The target is a PepSY domain-containing protein from Alphaproteobacteria.

Target sequence: MGAAALAIAGVAIAQNHEANENRIIGKHSERDIPLAQVPEAAMNAARAQLASISKAEQVTRKADGSTLYEIKGKNSDGKTIELFVTPEGQVLGRE

Starting binder: SPPLSPPQRRRTSARRTRTDDRIDRLEAYAAKNPKNKRIQARADREIRRLFGIFGVLNAMLAA

Predicted complex (target, then binder):
Amino acid sequence: MGAAALAIAGVAIAQNHEANENRIIGKHSERDIPLAQVPEAAMNAARAQLASISKAEQVTRKADGSTLYEIKGKNSDGKTIELFVTPEGQVLGRE
Amino acid sequence: SPPLSPPQRRRTSARRTRTDDRIDRLEAYAAKNPKNKRIQARADREIRRLFGIFGVLNAMLAA
């Protein structure tokens, strides 16, 4: 397994993550935001799922311009989790 | 509500683990069938229900 094969595997892994995100929330763009900018309902929903929260991104879905939040943290087992949450606090998925 | 007894805490923790695993399995099933809209809609409904249960179990275990 040479250096070129490792680079190809890394691209395939990144493409699989993007494809899974697109399956959950559709095509989208995102930007980092301070946790303080996340609506309280979304933060409350994230706290119900995660033992700790480390960062958030604002997601804009391309199909209709709607807003979601991608909230990253760790579960109680210490596993890194990304949640996709509506402004109203509905969890749509995780990875 | 009164705090969980040690046996109740063990049972609640086990239920949280099973709920967590079921969410993972449903997400994996949905990921394997990305173009099947019926599978996506059914998985979405069940996953949302399971997130509700997972949140309650987390709250019980945090108390």
């Amino acid at each position: 397994m040479g250096a070129a094969a490792l680079a190809i595997a890394g691209v395939a892994i990144a493409q699989n993550h993007e494809a899974n995100e697109n399956r959950i929330i559709g095509k989208h763009s995102e930007r980092d935001i301070p946790l303080a900018q996340v609506p309280e309902a979304a933060m409350n929903a994230a706290r119900a799922q995660l033992a700790s929260i480390s960062k958030a991104e604002q997601v804009t879905r391309k199909a209709d311009g709607s807003t979601l939040y991608e909230i990253k943290g760790k579960n109680s087992d210490g596993k890194t989790i990304e949640l996709f949450v509506t402004p109203e606090g509905q969890v749509l998925g995780r990875e | 509500s009164p705090p969980l007894s040690p046996p109740q805490r063990r049972r609640t923790s086990a239920r949280r683990t099973r709920t967590d695993d079921r969410i993972d399995r449903l997400e994996a099933y949905a990921a394997k069938n990305p173009k099947n809209k019926r599978i996506q809609a059914r998985a979405d409904r069940e996953i949302r229900r399971l997130f509700g249960i997972f949140g309650v179990l987390n709250a019980m275990l945090a108390a």

Every structure and every effect on binding described here is predicted by computation rather than measured.

## Aspartate 20 to alanine

What does D20A do in the binder's first helix? Predicted binding is weaker. D20 forms a salt bridge and a backbone hydrogen bond with the target's R94, and the alanine candidate cannot be placed reliably. Losing the charge pair probably costs more than is gained by ending a repulsion with the target's nearby D77.

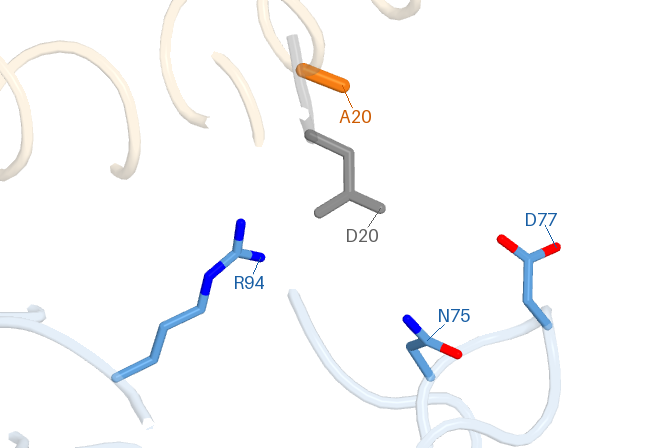
D20A, with the old side chain in gray, the new one in orange, and target residues N75, D77 and R94 in blue. The close-ups each come from a single predicted structure, whose polar contacts are dashed; only those that persist from model to model count as bonds in the text.

## Isoleucine 23 to glycine

How does I23G fare, a turn further along? It makes predicted binding much weaker. Binder I23 rests against the target's R94, while the glycine version has no dependable docking position. Glycine removes that packing surface and may also loosen the helix.

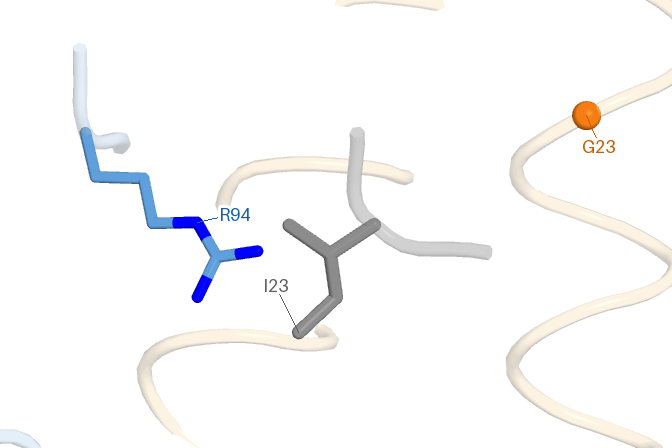
I23G laid over the earlier pose, beside target R94.

## Asparagine 58 to methionine

What happens with N58M in the second helix? Binding is predicted to be far weaker. The binder's asparagine hydrogen-bonds to the backbone of target A48. Methionine's side chain cannot donate such a bond, which may be why this candidate finds no convincing fit.

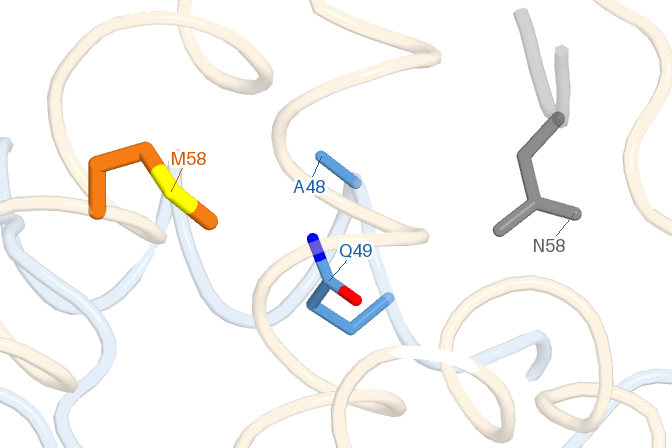
N58M on the earlier pose, with target A48 and Q49.

## Arginine 16 to methionine

And R16M, back in the first helix? Predicted binding weakens sharply, and the binder's placement becomes uncertain. R16 only grazes the target's S76 in the starting design, so the contacts do not explain a loss this large.

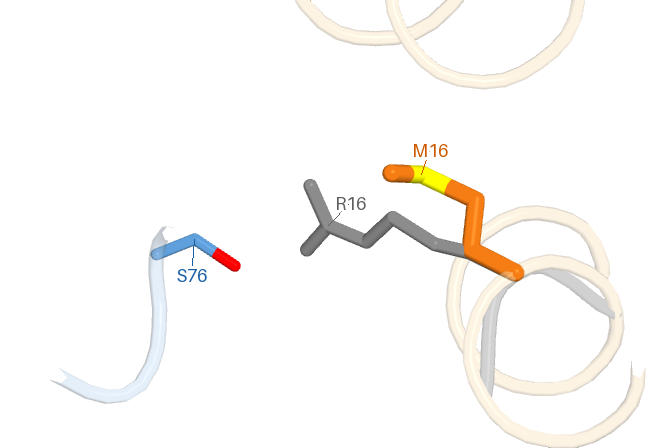
R16M superimposed on the earlier pose, near target S76.

## Asparagine 58 to glutamine

How does the binder respond to N58Q? Its predicted binding is much weaker, with no clear arrangement on the target. Glutamine keeps the amide but carries it one carbon further out. Taken with the methionine result, this suggests that bonding to the backbone of target A48 depends on reach as well as polarity.

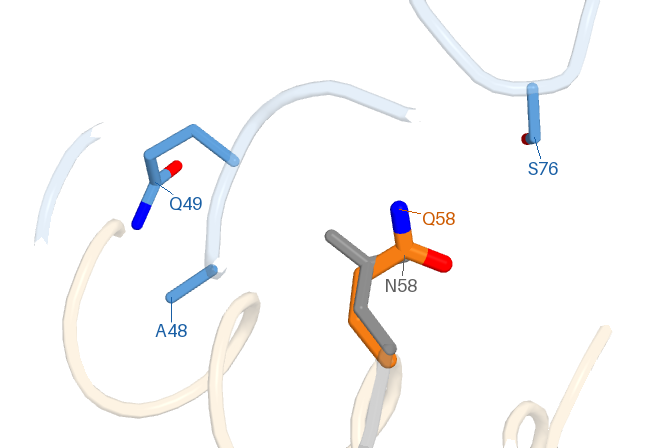
N58Q laid over the earlier pose, with target A48, Q49 and S76.

## Phenylalanine 54 to leucine

What comes of F54L in the second helix? Predicted binding is much stronger, and this candidate replaces the starting design as the running best. Phenylalanine leans on the target's Q49, whereas leucine only brushes Q49 and R94. Added packing therefore does not explain the gain. A smaller hydrophobic side chain may simply let the helix settle more comfortably.

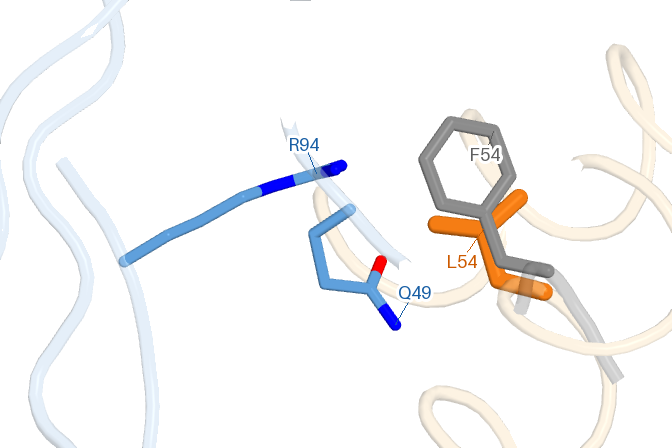
F54L beside target Q49 and R94.

## Arginine 48 to alanine

With L54 in place, what does R48A do? The swap weakens predicted binding. From the second helix, the binder's arginine lies against target Q90 and L92, but alanine reaches only Q90. The long side chain seems useful as a packing surface, even without a salt bridge.

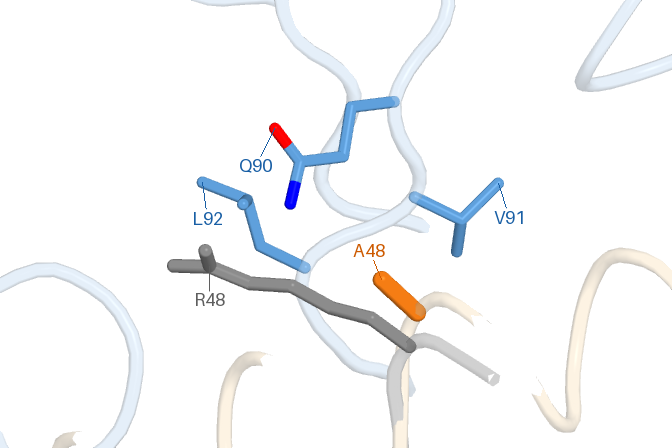
R48A with target Q90, V91 and L92.

## Aspartate 20 to alanine, alongside L54

How does D20A behave in the new running best? Predicted binding is far weaker. The aspartate still holds the target's R94 through a salt bridge and a backbone hydrogen bond, and alanine again leaves the docking unresolved. A loss in both backgrounds suggests that this charge pair is an anchor.

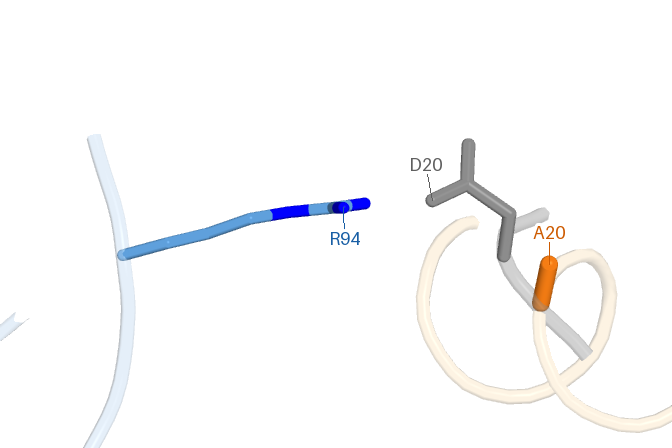
D20A next to target R94.

## Leucine 54 to tryptophan

Where does L54W take the design? To much weaker predicted binding. Leucine's light touch on target Q49 and R94 gives way to a complex that cannot be modelled with confidence. Leucine does better here than either aromatic residue, which points to limited room.

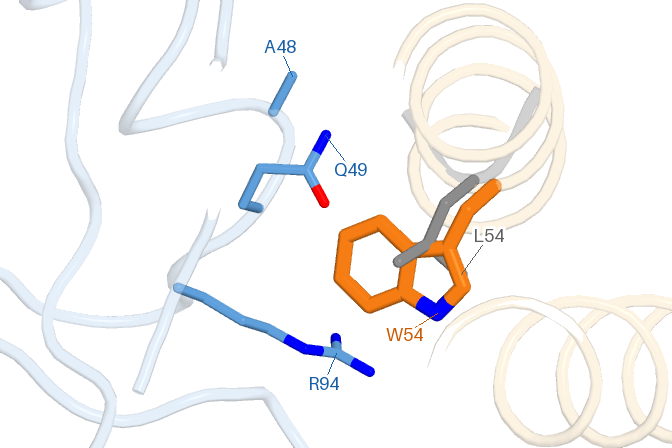
L54W on the earlier pose, with target A48, Q49 and R94.

## Alanine 30 to tyrosine

What is the effect of A30Y in the first helix? Predicted binding falls a long way. The binder's alanine just reaches target R23, while tyrosine makes no lasting contact with the target. An aromatic ring can stack on arginine, but this one may be too bulky to get into position.

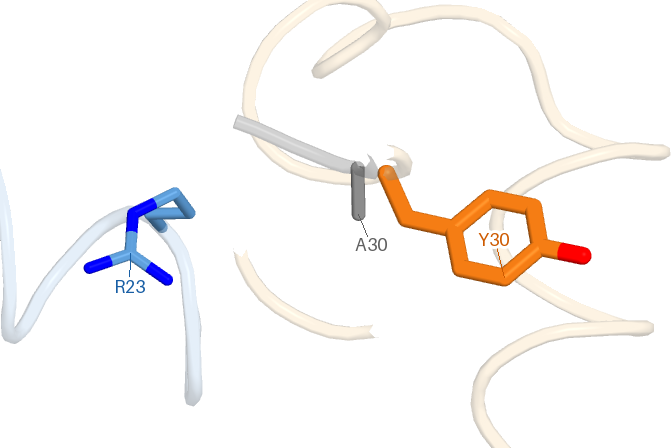
A30Y near target R23.

## Arginine 38 to lysine

What about R38K in the second helix? Predicted binding is essentially unchanged, so the running best keeps R38. Neither side chain consistently meets the target, and both are positive, so the interface probably sees little difference.

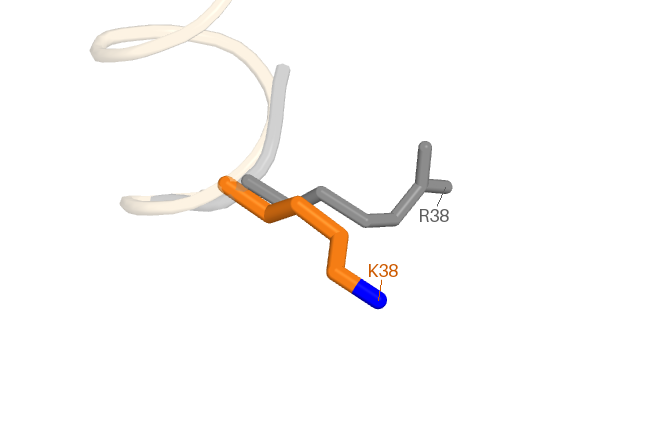
R38K, with no target residue close enough to draw.

## Glutamate 27 to proline

How does E27P play out in the first helix? Predicted binding stays about level, and the swap is not kept. The binder's glutamate forms a salt bridge with target R23 and sits against I24, while proline merely skims R23. Proline also tends to disturb helices, so the tie is hard to explain, but it suggests that this salt bridge adds little overall.

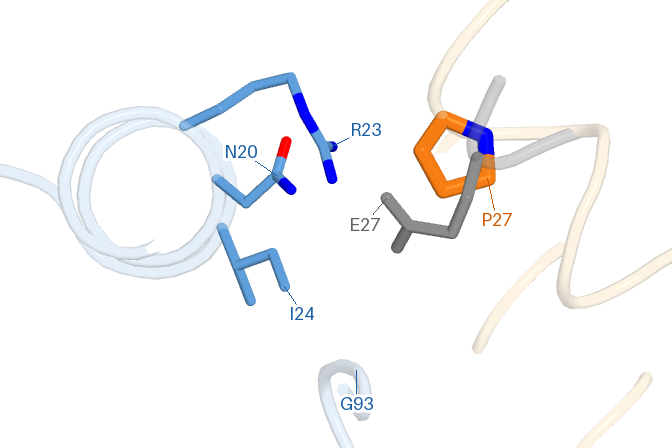
E27P with target N20, R23, I24 and G93.

## Isoleucine 47 to phenylalanine

What does I47F bring to the second helix? Much weaker predicted binding. Isoleucine lightly touches target L92, and phenylalanine makes only glancing contact with L92 and R23. Those changes do not account for the drop, though the larger ring might upset the packing between the binder's own helices.

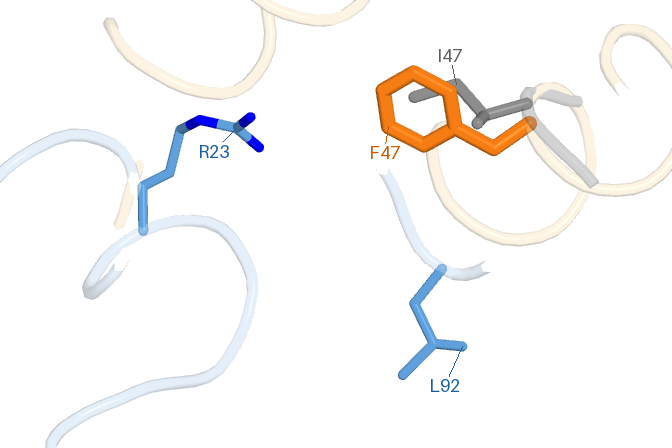
I47F, with the old binder laid onto the new pose beside target R23 and L92.

## Phenylalanine 51 to tyrosine

And F51Y, a turn further on? Binding is computed to be far weaker, and no trustworthy fit emerges. Binder F51 nestles against target V91, G93 and R94 and makes a backbone hydrogen bond with Q49. Tyrosine adds only a hydroxyl, so this snug site probably lacks either the space or a polar partner for it.

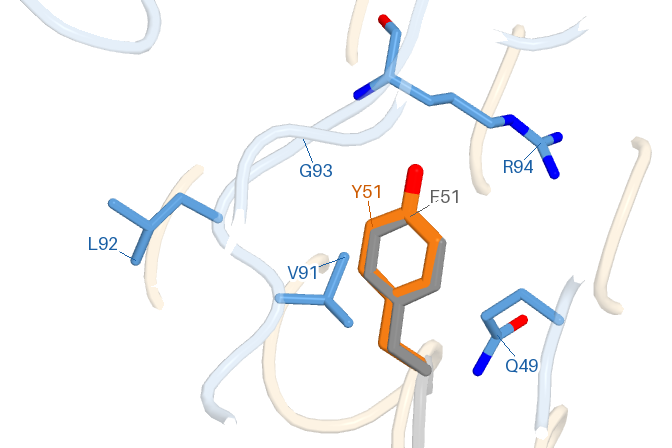
F51Y among target Q49, V91, L92, G93 and R94.

## Glutamate 27 to asparagine

What follows from E27N? Predicted binding is weaker. Asparagine trades the salt bridge with target R23 for a hydrogen bond and loses the packing against I24. Binder F51 gains packing on target Q49, but that apparently does not make up for the poorer fit at position 27.

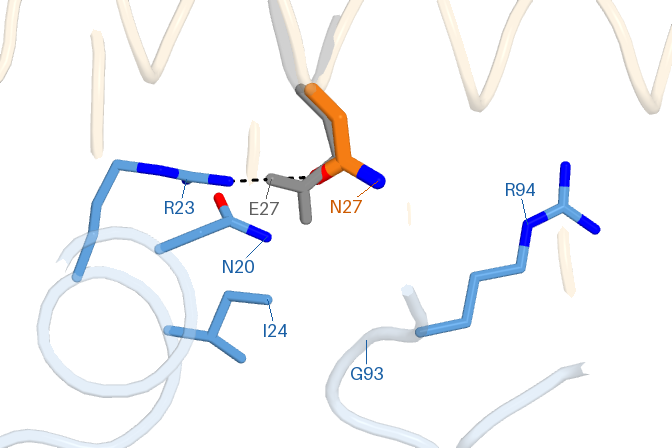
E27N with target N20, R23, I24, G93 and R94.

## Glutamate 27 to glutamine

How does E27Q compare? Predicted binding is much stronger, making F54L/E27Q the running best. Glutamine gives up glutamate's contacts with target R23 and I24 to lie against N20 and hydrogen-bond to the backbone of R94. Elsewhere, binder A30 and Q40 now press against target R23, and binder A31 against target A19.

Glutamine has glutamate's length but ends in a neutral amide that can donate hydrogen bonds. That combination, which asparagine and proline lack, may seat this end of the helix more closely.

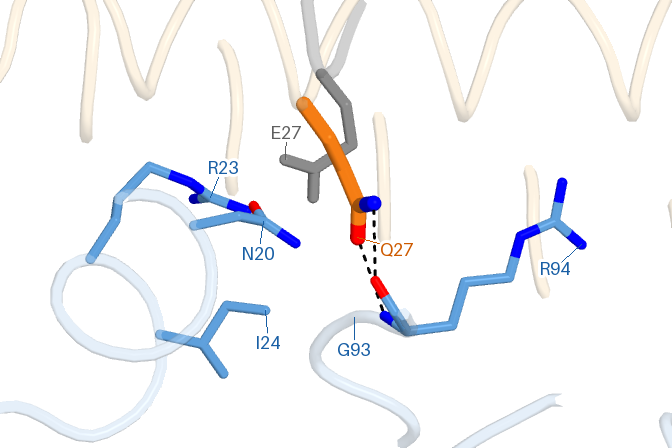
E27Q with target N20, R23, I24, G93 and R94.

## Arginine 16 to histidine

What does R16H change in this running best? Predicted binding holds about steady, and R16 stays. Arginine now hydrogen-bonds to target S76, while histidine has no persistent contact, so that bond looks dispensable. The earlier loss with methionine may reflect a preference for polar residues or just the different background.

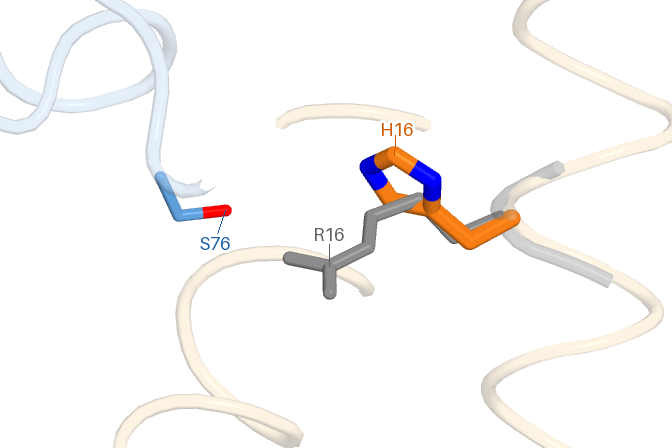
R16H near target S76.

## Glutamine 27 to arginine

How does Q27R turn out? Predicted binding is far weaker. Glutamine's contacts with target N20 and the R94 backbone are replaced by no well-defined interface. Arginine is longer and brings positive charge toward the target's R23 and R94, so both crowding and repulsion are plausible causes.

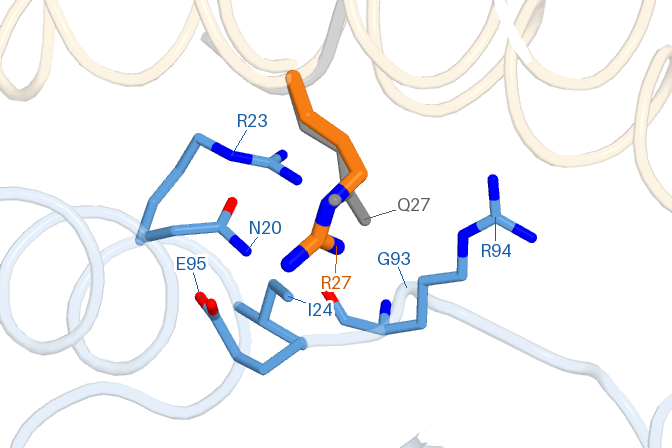
Q27R laid over the earlier pose, with target N20, R23, I24, G93, R94 and E95.

## What this target wants

The best design overall is F54L/E27Q, with a confidently modelled interface and much stronger predicted binding than the start.

Final binder: SPPLSPPQRRRTSARRTRTDDRIDRLQAYAAKNPKNKRIQARADREIRRLFGILGVLNAMLAA

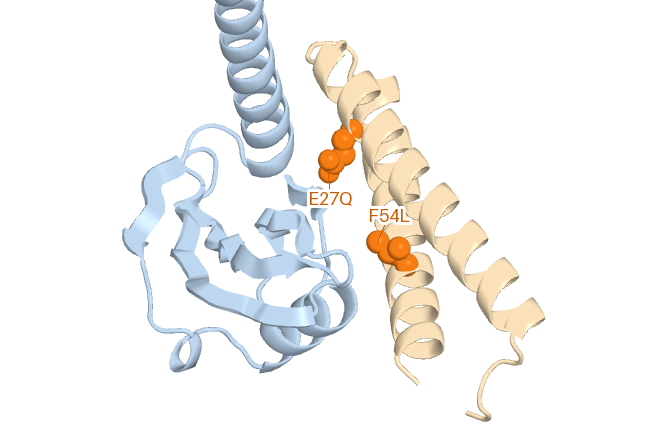
The final complex, with the target in pale blue, the binder in pale orange and the F54L/E27Q side chains as orange spheres.

The predictions favor a binder that surrounds the target's R94. In the first helix, that means acidic D20 and D24 pairing with its charge, and a neutral glutamine at 27 reaching its backbone. Isoleucine is preferred to glycine at 23, and a small alanine at 30 suits the space beside target R23, which also pairs with binder D44. The roles of D24 and D44 rest on modelled contacts alone, since neither is swapped.

In the second helix, the predictions favor phenylalanine at 51 against target Q49, V91, G93 and R94, a long arginine at 48 against target Q90, a modest leucine at 54, and a short asparagine at 58 for the backbone of target A48. They disfavor aromatic bulk at binder positions 30, 47 and 54, a hydroxyl on the ring at 51, longer side chains at 58, methionine at 16, asparagine or arginine at 27, and removing the acid at 20.